# Mutations of a minibinder against a GNAT family N-acetyltransferase

The target was a GNAT family N-acetyltransferase from Eubacteriales.

Target sequence: MKIKKLTKKHTDDALTLCLDVFLQFEAPDYTEEGVEEFRNTLGNADFVKNLRLYGAFENDELAGVLATRDTNHISLFFVKAEYQRRGIGKRLFLHMLKDCDCKEFTVNSSPYAVEIYRHLGFNETDTEQTTNGIRYTPMKYSQ

Starting binder: GKITLLELARLPNQTPEQRRLLARFVLKNVRNPNISKAEIQEVARDYASVIRGAKGMSKEEFKAKMEEVREKMDALLAQ

All structures were modelled and all effects inferred by comparing predicted interfaces; nothing was measured.

## L5->N/R20->D/K28->A

This candidate was predicted to weaken binding greatly, so the start remained the working design. In binder helix 1, L5 had rested against target V35, E36 and R39, whereas asparagine only hydrogen-bonded to E36. In helix 2, the other mutations removed salt bridges to target E82 and D12. Lost nonpolar packing and lost charge pairs may both have contributed.

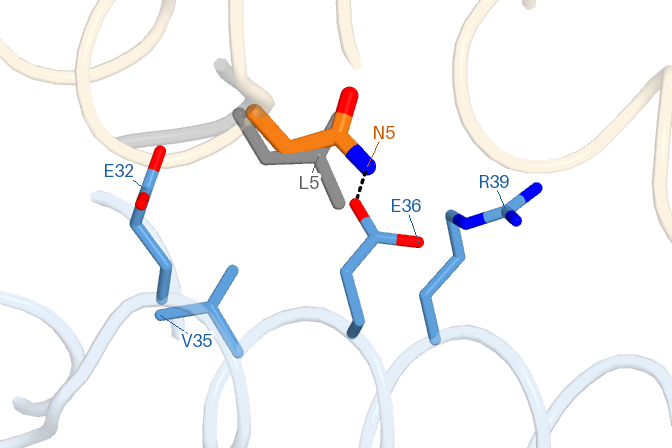
L5->N beside target E32, V35, E36 and R39, with the old side chain gray, the new one orange and target residues blue. These views use one predicted model apiece and draw its polar contacts as dashes; the text goes by what most predictions agree on, which may be fewer bonds.

## T4->Y/R19->S/A23->F

The calculation strongly disfavored this candidate and could not place it reliably. Binder loop residue T4 had touched target E32, R19 had engaged target D20 and Q24, and A23 had sat against target L19 and D20. Serine probably could not match arginine's reach, and phenylalanine may have crowded the helix contact.

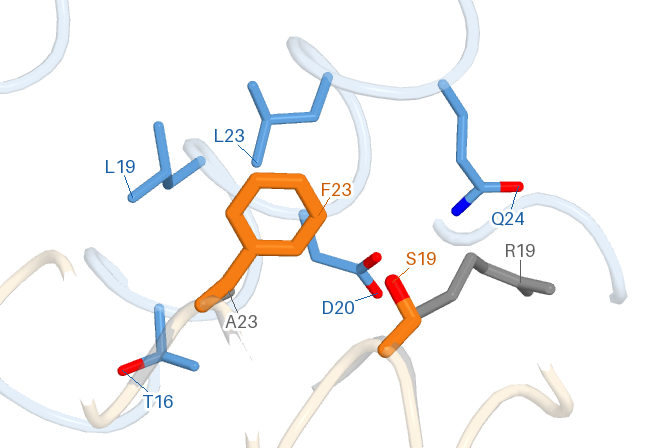
A23->F and R19->S, laid onto the earlier pose, near target L19, D20 and Q24.

## L5->F/L27->Y/R31->I

The result was a far poorer predicted binder. Of the leucine's target contacts, F5 kept only R39. Binder Y27 still packed against target L15 and L42 and added a hydrogen bond to D12, but I31 could not preserve arginine's salt bridge to that aspartate.

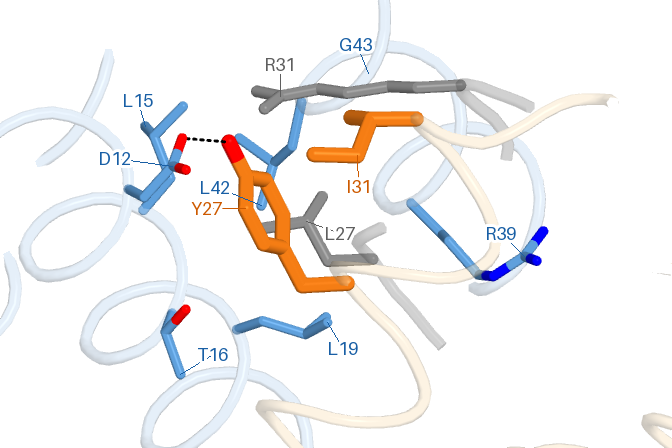
L27->Y and R31->I near target D12, L15, L42 and G43.

## R20->D/A23->L/N29->G

These mutations left predicted binding about the same and were not kept. Binder L23 added packing against target L23, while position 20 lost its bridge to target E82 and position 29 its marginal contact with target R39. Gains and losses may have cancelled.

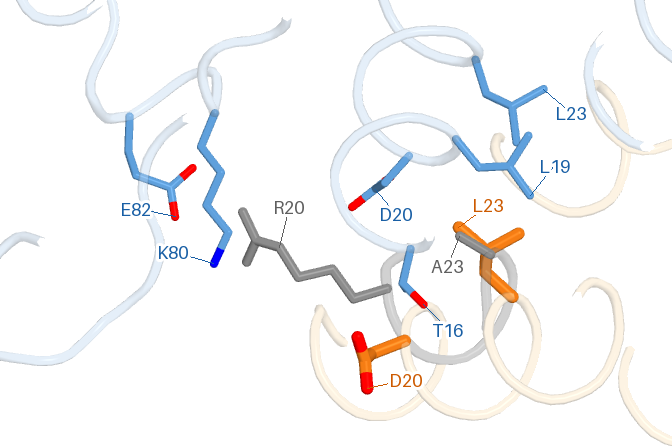
A23->L and R20->D near target L19, D20, L23 and E82.

## R20->E/V26->Y/V30->S

This candidate was expected to be a stronger binder and became the working design. Binder E20 gave up the bridge to target E82 but also escaped the like charge of target K80. Y26 retained the backbone hydrogen bond to target R39 and added packing, plausibly because a flat ring suits arginine's long side chain. S30 kept only R39 of valine's contacts. Elsewhere, binder R24 paired with target D13 as K28 released target D12. No mutation could be credited alone.

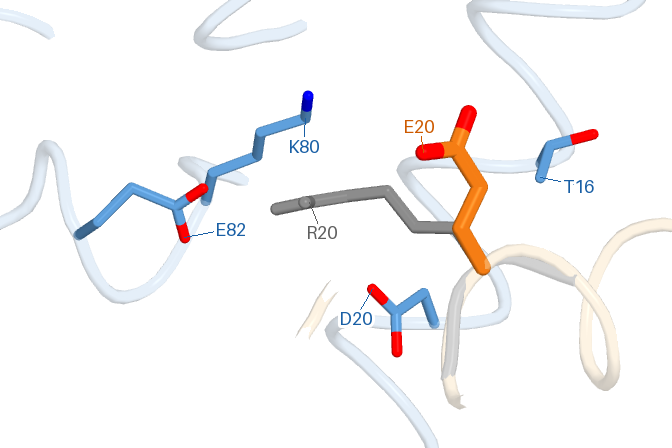
R20->E among target T16, D20, K80 and E82.

## L5->K/A23->V/S30->N

The combination was computed to be highly unfavorable. Binder K5 formed a salt bridge with target E36, but lost leucine's contact with target L23 and brought positive charge near R39. Binder V23 reached target T16, and N30 hydrogen-bonded to target R39. These additions may not have offset placing a charge on a largely nonpolar patch.

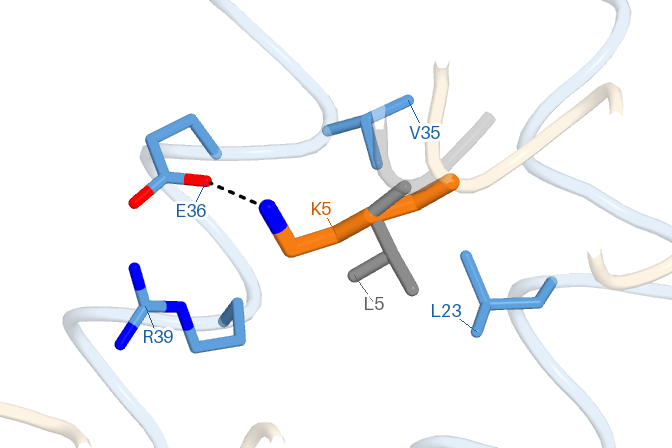
L5->K beside target L23, V35, E36 and R39.

## E20->R/N29->E/R31->Q

Predicted binding was essentially unchanged, and the working design stood. Binder R20 bridged target D20 and E82, again near K80, and E29 turned a hydrogen bond with target R39 into a salt bridge. Q31 lost the bridge to target D12, which binder K28 took up, perhaps compensating.

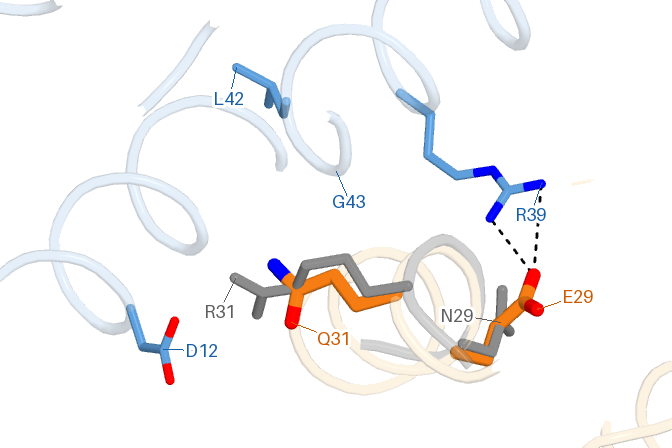
R31->Q and N29->E near target D12, R39 and G43.

## R19->F/R24->Y/R31->W

This candidate was a much poorer predicted binder, with no dependable binding position. The three helix 2 arginines had formed salt bridges with target D20, D13 and D12, respectively. Bulky, uncharged rings were probably ill suited to that acidic stretch.

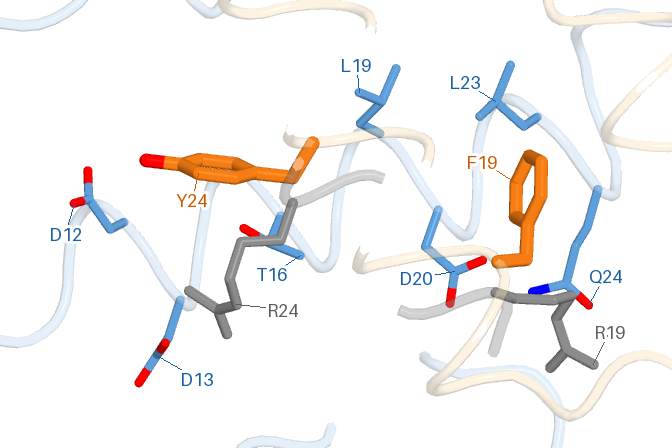
R19->F and R24->Y, laid onto the earlier pose, near target D13, T16, D20 and Q24.

## E7->R/P16->V/L27->M

The calculation heavily disfavored these mutations, leaving the binder's placement uncertain. Binder E7 had lain near the like charge of target E32, and P16 had only grazed target E82. L27 had packed against target L15, T16 and L42, where flexible methionine might fit less well, but the contacts did not establish a cause.

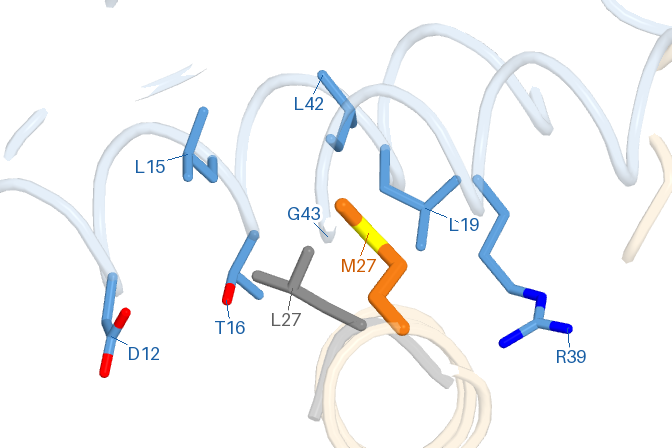
L27->M, laid onto the earlier pose, near target L15, T16 and L42.

## N29->S/I40->L/K63->R

This set was predicted to strengthen binding and was carried into the working design. Binder S29 hydrogen-bonded to target R39, as asparagine had. L40, in helix 3, newly brushed R39, and position 63, in helix 4, stayed clear of the target. Such small contact changes did not explain the gain.

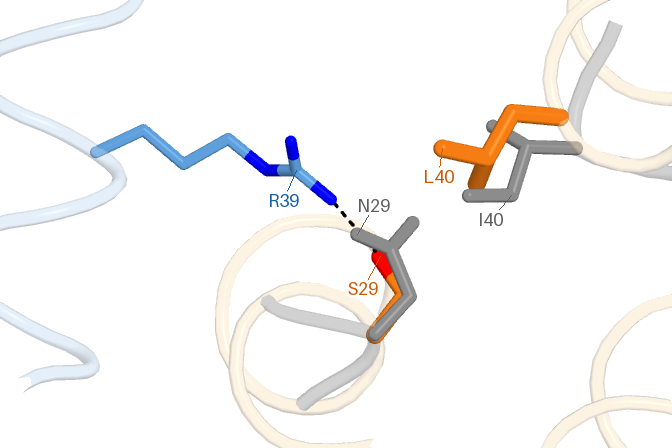
N29->S and I40->L beside target R39.

## L5->W/A9->Y/P16->K

The candidate was expected to be a weaker binder. Binder Y9 extended alanine's contact with target L23 to D20 and Q24, hydrogen-bonding to D20, and K16 bridged target E61 and E82, although near K80. W5, however, lost all of leucine's packing on target L23, V35 and R39, which may have outweighed those additions.

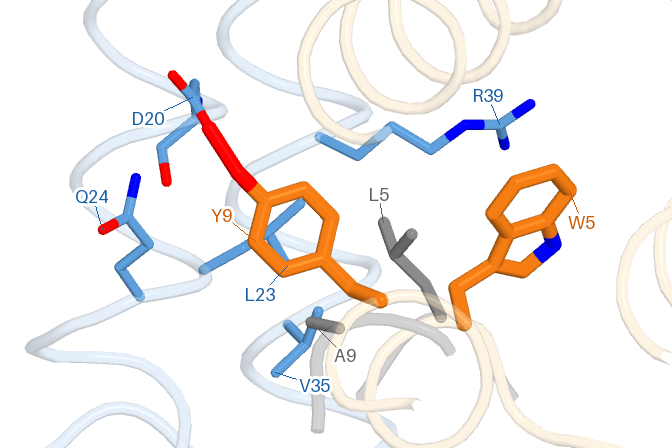
A9->Y and L5->W near target D20, L23, Q24, V35 and R39.

## R19->L/E20->L/R24->K

These mutations were predicted to weaken binding sharply. Binder L19 kept the contact with target Q24, and L20 settled against target D20, a poor partner for a nonpolar group. K24, though still positive, lost the bridge to target D13. Binder S29 and S30 also disengaged from target R39, suggesting a wider disturbance.

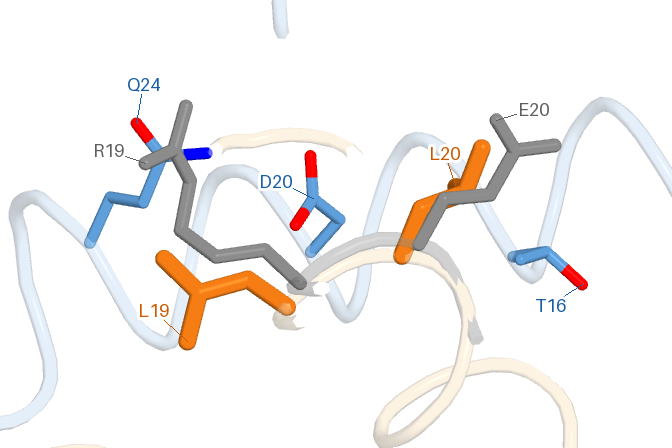
E20->L and R19->L near target T16, D20 and Q24.

## R10->Q/Y26->D/L27->K

This combination was computed to be very unfavorable and gave no trustworthy complex. Binder R10 had scarcely reached target P28, so the other mutations were likelier causes. D26 removed the ring that had lain against target R39, and K27 put a charge where leucine had met target L15 and L42.

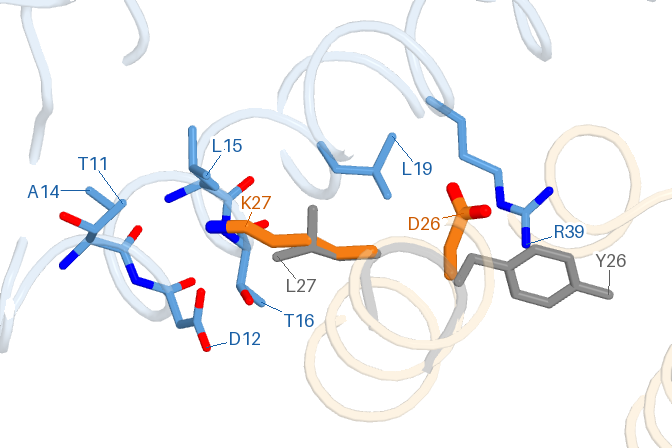
L27->K and Y26->D, laid onto the earlier pose, near target L15, T16 and R39.

## T4->N/E7->K/S30->E

The calculation disfavored this candidate. Binder N4 added a hydrogen bond to target E32, and K7 removed the like-charge pairing with it. E30 bridged target R39 but also approached the acidic E36. That repulsion may have mattered, although the contacts otherwise looked helpful.

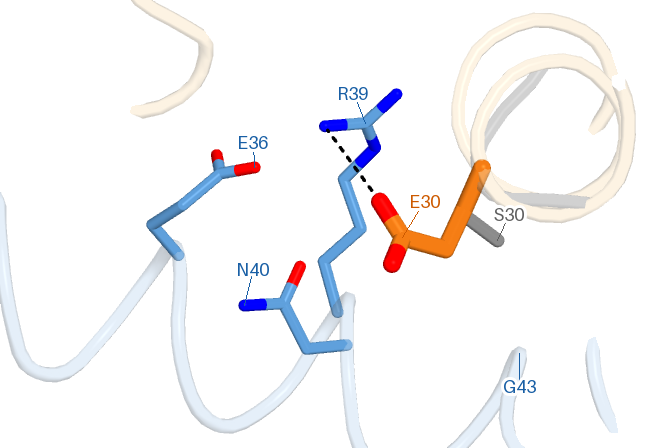
S30->E among target E36, R39, N40 and G43.

## R10->Y/A23->I/S30->L

A far weaker binder was expected from these mutations. Binder Y10 hydrogen-bonded to the target backbone at L23 and Q24, I23 added target T16 and L23, and L30 added target N40 and G43. Meanwhile binder L5 lost target V35 and R39, and L6 lost target A27. The added bulk may have displaced helix 1.

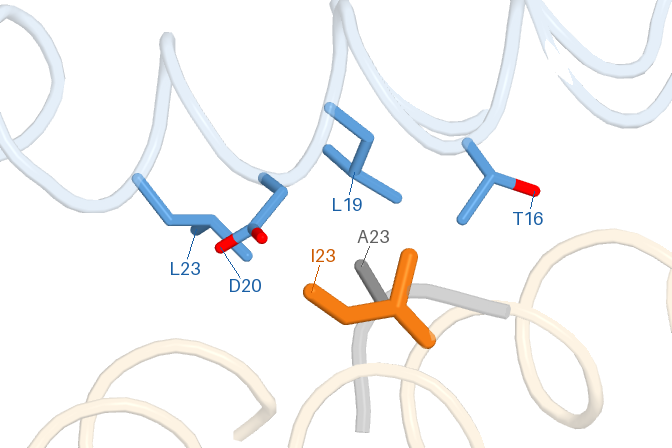
A23->I against target T16, L19, D20 and L23.

## R10->F/R24->N/L40->Y

This candidate was a poorer predicted binder. Binder F10 packed against target P28, and Y40 hydrogen-bonded to target R39. The shorter, neutral N24 lost arginine's bridge to target D13 and most of its contact with T16, while binder L5 slipped off target R39. Either loss could have contributed.

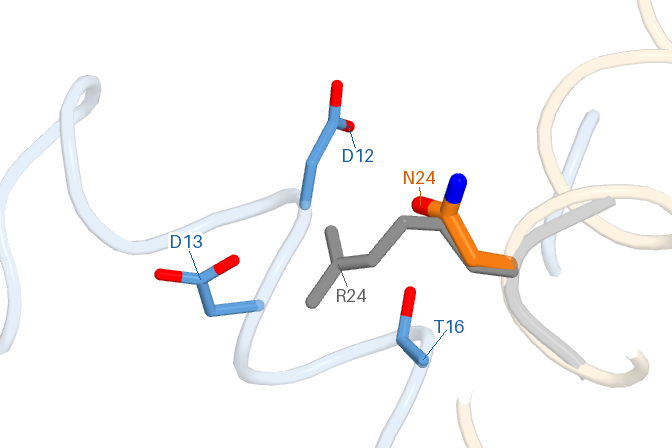
R24->N near target D12, D13 and T16.

## The final design

The best design combined R20->E/V26->Y/V30->S with N29->S/I40->L/K63->R. It was a far better predicted binder than the start, and its interface was modelled with confidence.

Final binder: GKITLLELARLPNQTPEQRELLARFYLKSSRNPNISKAELQEVARDYASVIRGAKGMSKEEFRAKMEEVREKMDALLAQ

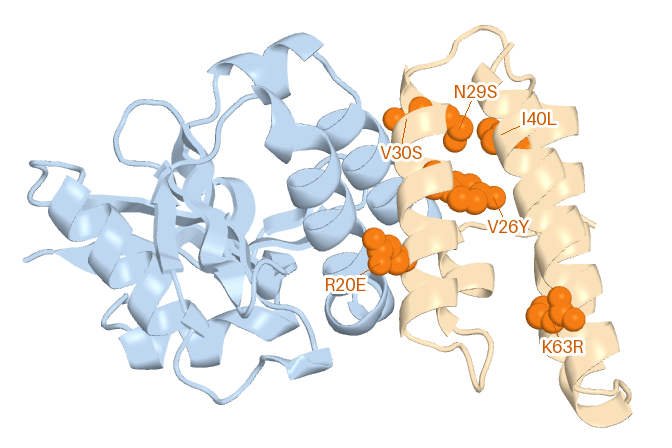
The final complex, with the target pale blue, the binder pale orange and side chains that differ from the start as orange spheres.

## What the predictions favored

The predictions favored leucine at binder position 5, against target L23, V35 and R39, and at position 27, against target L15, T16 and L42. Every candidate replacing either fared worse, though mutations always came in groups. Binder A23 suited target L19 and D20; leucine was tolerated there, whereas valine, isoleucine and phenylalanine appeared only in much poorer candidates.

Around target R39, the favored arrangement was an aromatic residue at binder position 26 and small polar residues at 29 and 30. The target's acidic D13 and D12 were matched by binder R24 and R31, although glutamine at 31 was tolerated in a candidate where K28 paired with D12. Binder R19, against target Q24, was never replaced without a predicted loss.

The predictions argued against charges at the two leucine sites, aromatics in place of the helix 2 arginines, and several enlarged interface side chains at once. New hydrogen bonds and salt bridges often failed to improve predicted binding, particularly when existing packing was lost.